# Mutational analysis of a nanobody designed against Legionella geestiana CbpM

Target, the putative chaperone-modulator protein CbpM: MKDEQNTLTGEQYFSLTLTEVCGSFGVTNSVILEMVEEGIVNAGTGQASEWVFDAIAITRIRTALHLHRDLGVNWAGAALALELLEELRIMRRQMSNPG

Starting nanobody (VHH): QVQLVETGGGSVQAGDSLTLSCAASERIPGVLVVGWYRQVPGKEREPVAALFIQIDLTNYADSVEGRFTISRDNAKNTMYLRMSSLKPEDTAVYYCAALARRSLRGAETYWGQGTQVTVSS

Predicted starting complex, target first:
């Protein structure tokens, strides 16, 4: 990540650029662009070279890739599954810590 | 509430090593990323190292890559920053931070109070 200008908000301290995300997951830019188009992650406004992905976005990308690669789910289905999985995770935490 | 407490800061000479620790007062549920930042007086706080928990991915600032290592010990609710080959330019106040999911869409960042690292020539 050399010579790229990062415009950061408070939560962007823990973020990756598009290039870093692609390198970390072994995917092309087009895969991440499809995820953004399907609402799996929000990349913000502006050009792709300026996008940053926070920890929540990175977690969603990983899960979507597993659904797509391992279960053959298309990106729209992965988006739906992500919303349901997040609801289940919250419900399971509440059942374990009902306070 | 959960508190993060940094320890291990101090004064060392260039070329030395130093390990910072960041202990949480209790386990933080839903942690997504932990990391270290530093701030030199008169400059903006900058990221140093991050560990993205769910994908076991580390990310480092270019200026510290190859010299610093972030790690954690879940049993002790503690994370570490091992700093090797320290340079005078690494002199700063170092802050640990943790980002945790609080709800379906909400997250909260926990910050430590900072520990001073001073590297002399």
């Amino acid at each position: 990540m050399k010579d790229e200008q990062n415009t950061l908000t408070g939560e962007q301290y823990f973020s990756l650029t598009l290039t870093e995300v692609c390198g970390s997951f072994g995917v092309t830019n087009s895969v991440i662009l499809e995820m953004v188009e399907e609402g799996i992650v929000n990349a913000g406004t502006g050009q792709a070279s300026e996008w940053v992905f926070d920890a929540i976005a990175i977690t969603r990308i990983r899960t979507a890739l597993h659904l797509h690669r391992d279960l053959g789910v298309n990106w729209a289905g992965a988006a739906l599954a992500l919303e349901l999985l997040e609801e289940l995770r919250i419900m399971r935490r509440q059942m374990s810590n009902p306070g | 509430q959960v508190q993060l407490v940094e320890t291990g800061g101090g004064s060392v000479q260039a070329g030395d090593s130093l390990t910072l620790s960041c202990a949480a007062s209790e386990r933080i549920p839903g942690v997504l990323v932990v990391g270290w930042y530093r701030q030199v007086p008169g400059k903006e706080r900058e990221p140093v190292a991050a560990l993205f928990i769910q994908i076991d991915l580390t990310n480092y600032a270019d200026s510290v890559e190859g010299r610093f290592t972030i790690s954690r010990d879940n049993a002790k609710n503690t994370m570490y920053l091992r700093m090797s080959s320290l340079k005078p330019e690494d002199t700063a106040v170092y802050y640990c931070a943790a980002l945790a999911r609080r709800s379906l869409r909400g997250a909260e960042t926990y910050w430590g109070q900072g520990t001073q690292v001073t590297v002399s020539s």

The site on CbpM combines a loop bearing Tyr13, Phe14 and Leu16 with a helical stretch bearing Ala55, Ile56, Ile58, Thr59, Arg60 and Arg62. Other helical target residues include Glu20, Ser24, Glu83, Glu86 and Arg89. In the starting complex, the nanobody meets this surface with all three CDR loops and part of its framework.

All structures and outcomes here are computed predictions, not experimental measurements. Numbering is sequential along each chain, and residues belong to the nanobody unless assigned to the target.

## 1. F52W/L99T/S103G

F52W/L99T/S103G ranks better than the starting design and becomes the current lead. In CDR2, Trp52 keeps the phenylalanine's contacts with target Phe14, Ser15, Leu16, Ala55 and Ile58, and its larger ring also reaches target Asp54. In CDR3, position 99 leaves target Phe14, while position 103 has no stable contact before or after. The nanobody shifts, pairing Arg105 with target Glu83 and bringing Thr109 against target Tyr13. Fuller packing may contribute, but no mutation is isolated.

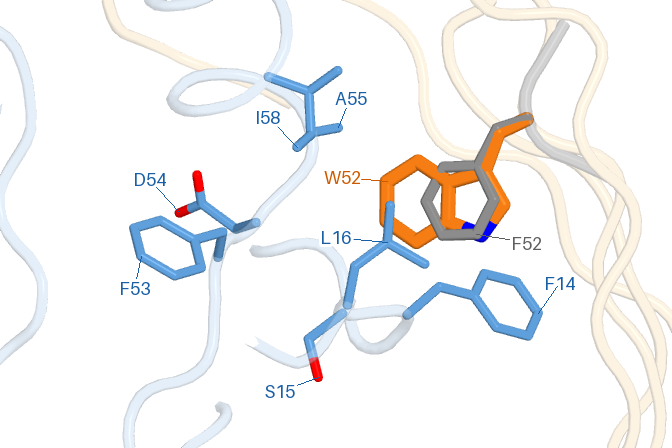
F52W beside target Phe14, Leu16, Asp54 and Ile58, with the old binder laid onto the new pose (old side chain gray, new orange, target blue). These views use one predicted model apiece and draw its polar contacts as dashes; the description keeps to bonds found in a majority of the models.

## 2. L57F/G106T

Computed binding goes up with L57F/G106T, and both mutations are kept. In CDR2, Leu57 touches target Leu16, whereas Phe57 extends to target Glu20 and Ser24 as well. Nearby Asn59 gains a hydrogen bond to the backbone of target Ser15. CDR3 position 106 only grazes target Ile56 in either form, so the broader aromatic side chain is the likelier contributor.

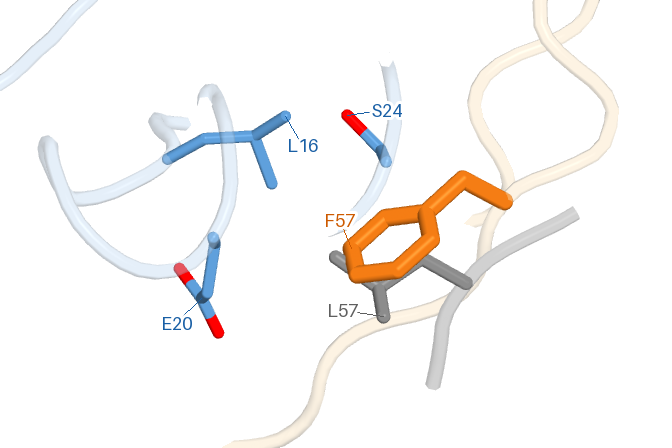
L57F with target Leu16, Glu20 and Ser24.

## 3. A50I/R101Y

A50I/R101Y is predicted to be severely damaging and is discarded. In CDR3, Tyr101 lies against target Ile56 and Arg89 but cannot reproduce the arginine's salt bridge to target Glu86. CDR2 position 50 still meets target Phe14, although framework Tyr37 loses its hydrogen bond to that residue's backbone and Pro47 loses contact with it. Crowding by the branched isoleucine is a possible cause, but the two mutations are not separated.

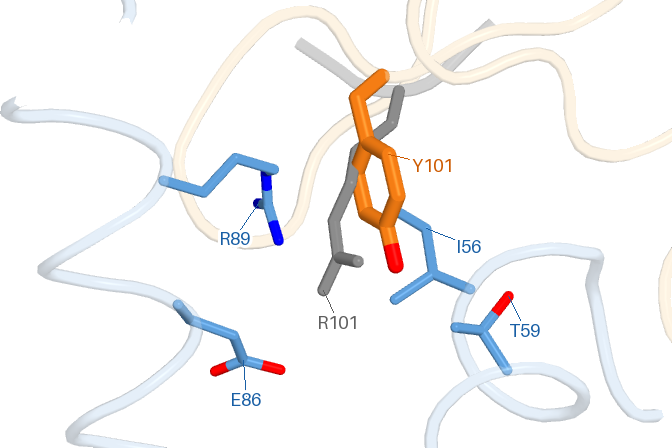
R101Y with target Ile56, Thr59, Glu86 and Arg89.

## 4. R105N/A107Q

The CDR3 pair R105N/A107Q ranks about level with the current lead, which stays in place. Arg105 forms a salt bridge with target Glu83 but sits near the like charge of target Arg60. Neutral Asn105 instead hydrogen-bonds to that arginine, so gains and losses may cancel. Gln107 retains the alanine's contact with target Ile56.

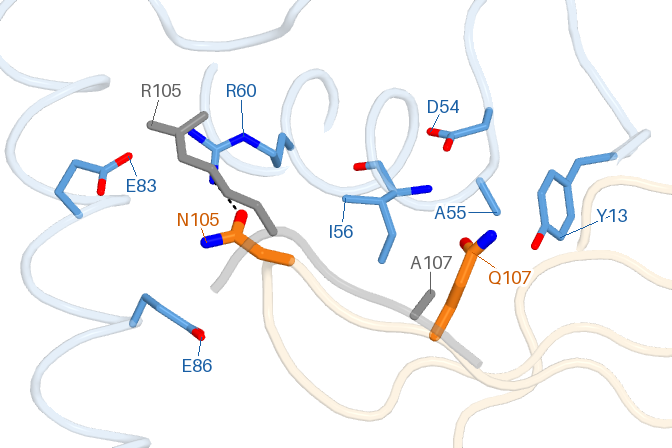
R105N and A107Q with target residues including Ile56, Arg60 and Glu83.

## 5. W52F/Q54E

The predicted effect of W52F/Q54E is negative, and the pair is dropped. Phe52 lacks the tryptophan's contacts with target Asp54 and Ala55, and Asn59 loses its bond to target Ser15. Glu54, also in CDR2, preserves the glutamine's hydrogen bond to target Thr59 and rests against target Arg62 in place of a backbone hydrogen bond. The contacts suggest that the smaller ring is the main cost.

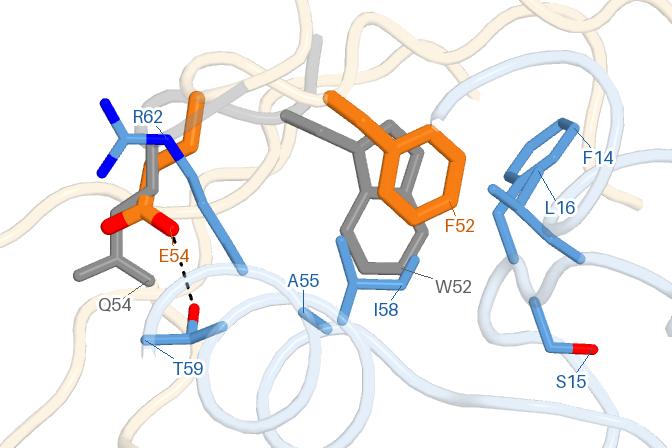
W52F and Q54E with target residues including Phe14, Ala55, Thr59 and Arg62.

## 6. V33I/G35P

V33I/G35P, in CDR1, ranks worse and is not kept. Both side chains gain contact: Ile33 adds target Ala55, and Pro35 presses on target Phe14, which glycine only skims. However, Tyr37 loses its bond to the backbone of target Phe14, while Phe57 and Asn59 withdraw from target Ser24 and Leu16, respectively. Extra bulk or proline's constrained backbone may disturb the surrounding fit.

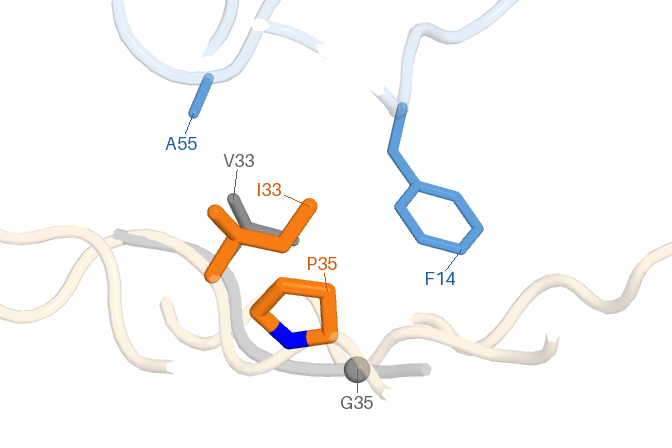
V33I and G35P with target Phe14 and Ala55.

## 7. V33T/R101M

With V33T/R101M, computed binding goes down, leaving the current lead unchanged. The more polar Thr33 gives up valine's contact with target Phe14. Met101 touches target Ile56 and Thr59 but has no charge to pair with target Glu86. The nanobody repositions, again separating Phe57 from target Ser24 and Asn59 from target Leu16. Either mutation could be responsible.

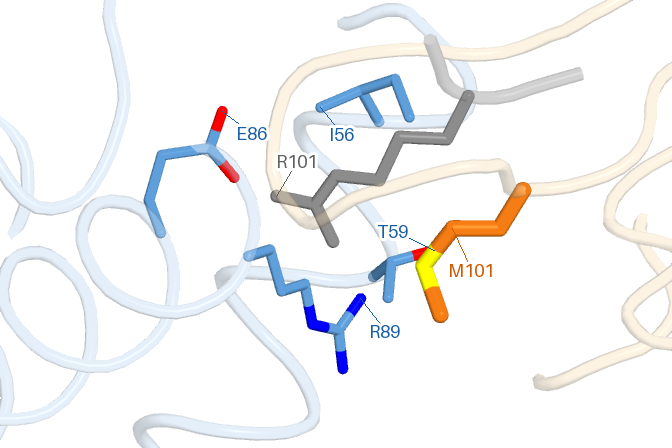
R101M with target Ile56, Thr59, Glu86 and Arg89.

## 8. Q54E/A97L

Q54E/A97L is computed to be favorable and gives the new current lead. At the base of CDR3, Ala97 scarcely reaches target Phe14, whereas Leu97 lies against both target Tyr13 and Phe14, a natural setting for a hydrophobic side chain. Glu54 keeps the hydrogen bond to target Thr59 and places a negative charge beside target Arg62. Tyr37 moves its hydrogen bond to the backbone of target Tyr13. Since Q54E also appears in the unfavorable trial 5, Leu97 may supply the gain, though neither is tested alone.

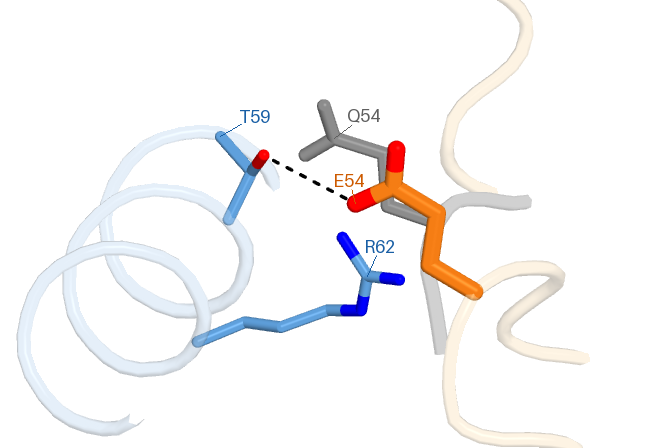
Q54E with target Thr59 and Arg62.

## 9. L32Y/E54D

L32Y/E54D ranks far worse and is rejected. In CDR1, Leu32 contacts target Ala55 and Thr59, but Tyr32 retains only the former. Asp54 stays beside target Arg62 yet loses the hydrogen bond to target Thr59, plausibly because it is one methylene shorter than glutamate. Both positions thus release the same threonine, which may explain the large effect. In CDR3, Ala107 also leaves target Ile56.

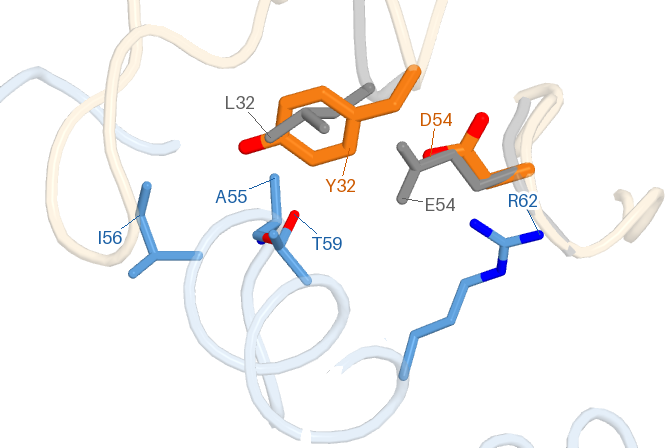
L32Y and E54D with target Ala55, Ile56, Thr59 and Arg62.

## 10. W52L/L104Q

W52L/L104Q is computed to be unfavorable, so the current lead stands. Leu52 keeps target Phe14, Ala55 and Ile58 but loses Ser15, Leu16 and Asp54, suggesting that hydrophobicity cannot replace tryptophan's breadth. In CDR3, Gln104 touches target Ile90, giving up the leucine's contacts with target Leu82 and Glu86, including a backbone hydrogen bond. The binding orientation changes, and both mutations may contribute.

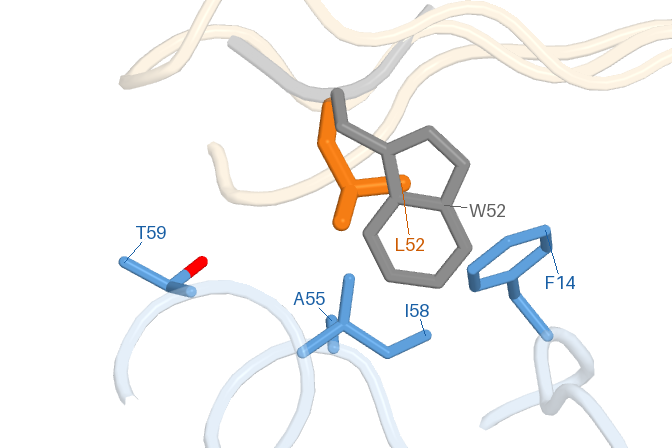
W52L with target Phe14, Ala55, Ile58 and Thr59, the old binder laid onto the new pose.

## 11. E54F

On its own, E54F lowers computed binding and is not retained. Phe54 contacts target Ile58, Thr59 and Arg62 but cannot make glutamate's hydrogen bond to the threonine, and Arg101 loses its bond there too. Polar complementarity appears to matter more at this position than added hydrophobic surface.

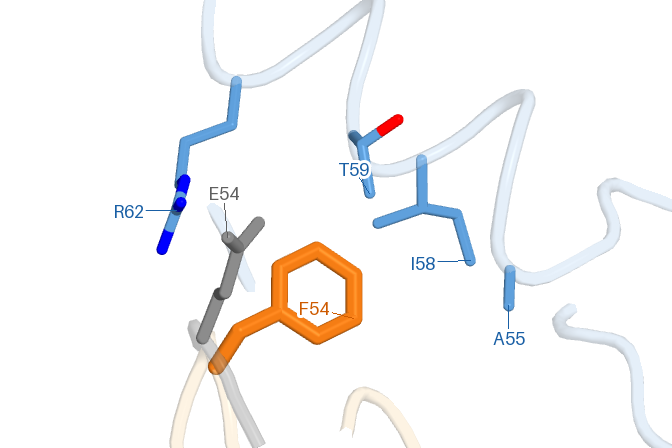
E54F with target Ala55, Ile58, Thr59 and Arg62.

## 12. W52F/A107S

W52F/A107S has a negative predicted effect and is set aside. As in trial 5, Phe52 misses target Asp54, and Asn59 loses its bond to target Ser15. Polar Ser107 makes only glancing contact with target Ile56, against which alanine sits. The recurring losses support tryptophan at position 52, although serine may share the cost.

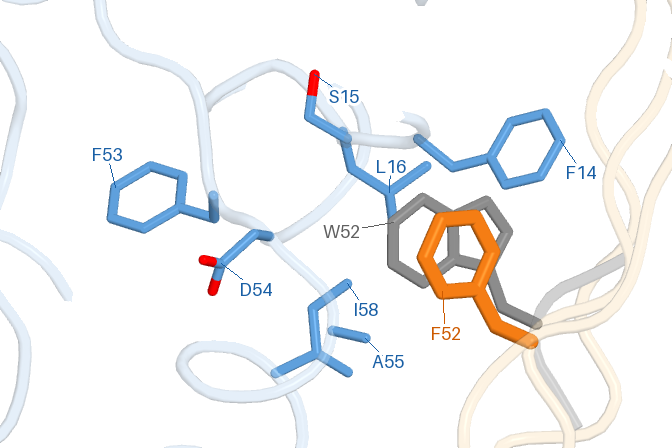
W52F with target residues including Phe14, Ser15, Leu16 and Asp54.

## 13. R102Y

R102Y is predicted to be tolerated, ranking about the same, and is not adopted. Arginine and tyrosine alike only brush target Arg93. This CDR3 position seems too peripheral for the change in charge and shape to matter much.

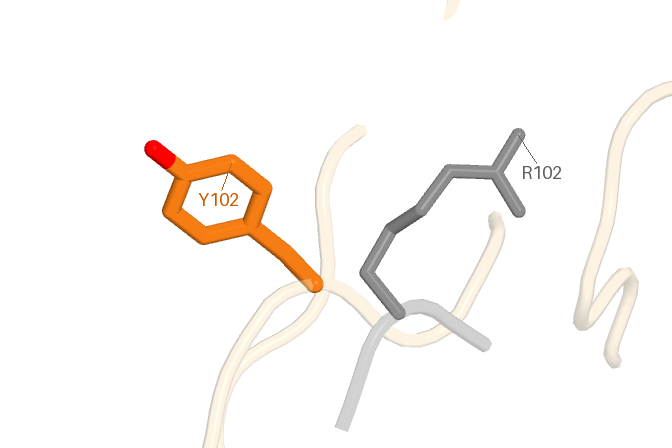
R102Y, with no target residue close enough to be drawn.

## 14. A107L/T109M

A107L/T109M is predicted to be damaging and is discarded. Leu107 adds target Tyr13 and Ala55 to its contacts. Met109 still meets target Tyr13 but loses threonine's hydrogen bond to the backbone of target Glu11. The nanobody shifts, and Tyr37 and Leu97 no longer lie against target Tyr13. The larger CDR3 side chains may displace existing contacts as they make their own.

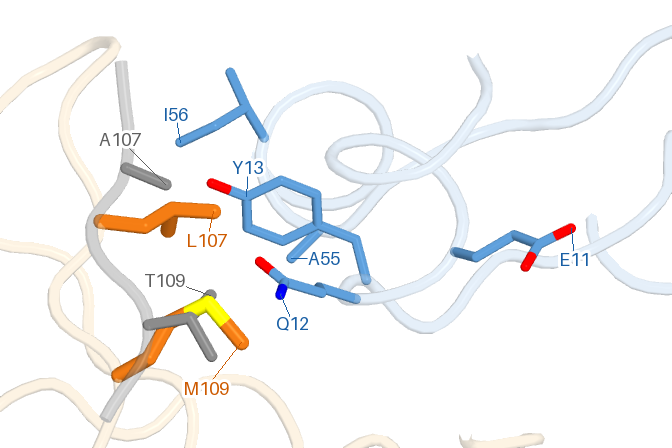
A107L and T109M with target Glu11, Gln12, Tyr13, Ala55 and Ile56.

## 15. R101N/R105E/T106R

Computed binding is essentially unchanged by R101N/R105E/T106R, and the current lead is retained. Reversing the charge at position 105 replaces the salt bridge to target Glu83 with one to target Arg60, previously a like-charged neighbor. Arg106, however, approaches the positive target Arg93, and position 101 trades its hydrogen bond to target Thr59 for contact with target Ile56. These effects may offset one another.

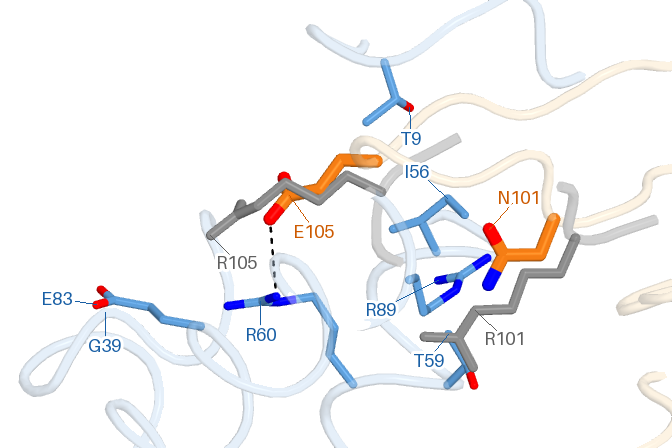
R105E and R101N with target residues including Ile56, Thr59, Arg60 and Glu83.

## 16. R101G

R101G is predicted to be advantageous and is carried forward. Before the mutation, Arg101 hydrogen-bonds to target Thr59 but no longer shows its earlier salt bridge. Gly101 only grazes target Ile56, so its own contacts do not explain the gain. Nearby, Leu104 gains a backbone hydrogen bond to target Arg60, and Arg105 takes over its packing against target Glu86. Glycine may let CDR3 settle in a way that the larger residues tried here do not.

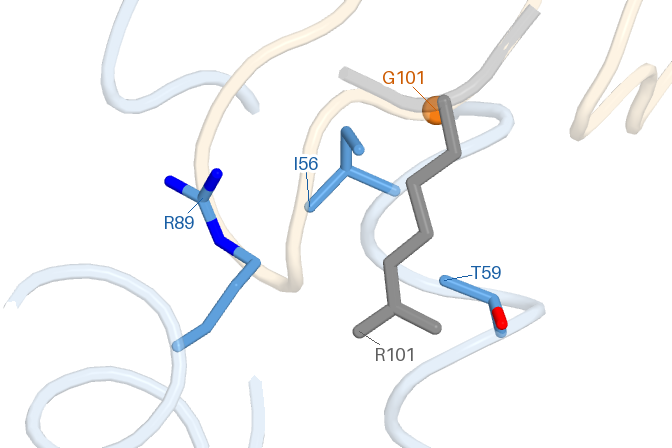
R101G with target Ile56, Thr59 and Arg89.

## Best design and interface preferences

The best design comes from trial 16, carries F52W/Q54E/L57F/A97L/L99T/R101G/S103G/G106T, and ranks far better than the start, with a confidently predicted interface.

Final sequence: QVQLVETGGGSVQAGDSLTLSCAASERIPGVLVVGWYRQVPGKEREPVAALWIEIDFTNYADSVEGRFTISRDNAKNTMYLRMSSLKPEDTAVYYCLATAGRGLRTAETYWGQGTQVTVSS

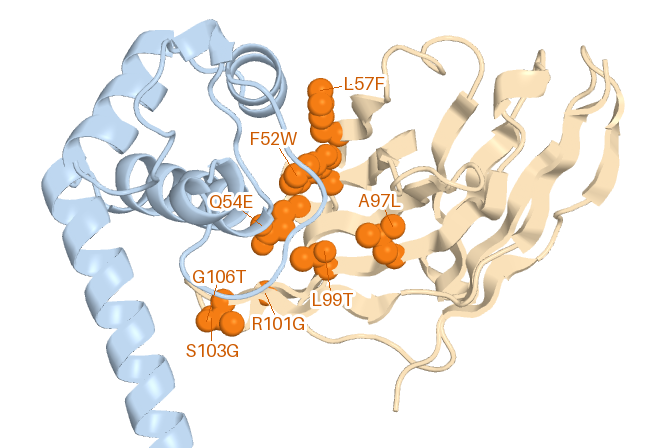
The final complex, with the target pale blue, the binder pale orange and side chains that differ from the start as orange spheres.

The predictions favor a fitted hydrophobic surface around target Tyr13 and Phe14, supplied by nanobody Val33, Tyr37, Pro47, Ala50, Leu97 and Trp111. In CDR2, they favor broad aromatics: Trp52 spanning the target's loop and helix, and Phe57 covering target Leu16, Glu20 and Ser24. Position 54 appears to need a polar side chain long enough to hydrogen-bond to target Thr59, with Leu32 alongside. In CDR3, the predictions favor glycine at 101 and retention of Leu104, Ala107 and the hydrogen-bonding Thr109, while positions 102 and 105 accept the alternatives tried.

The predictions argue against smaller side chains at 52, phenylalanine or aspartate at 54, polar replacements at 33 and 104, and added bulk at 32, 33, 35, 50 or 109. Of these, only E54F is tested alone, so the other cautions are inferred from paired mutations.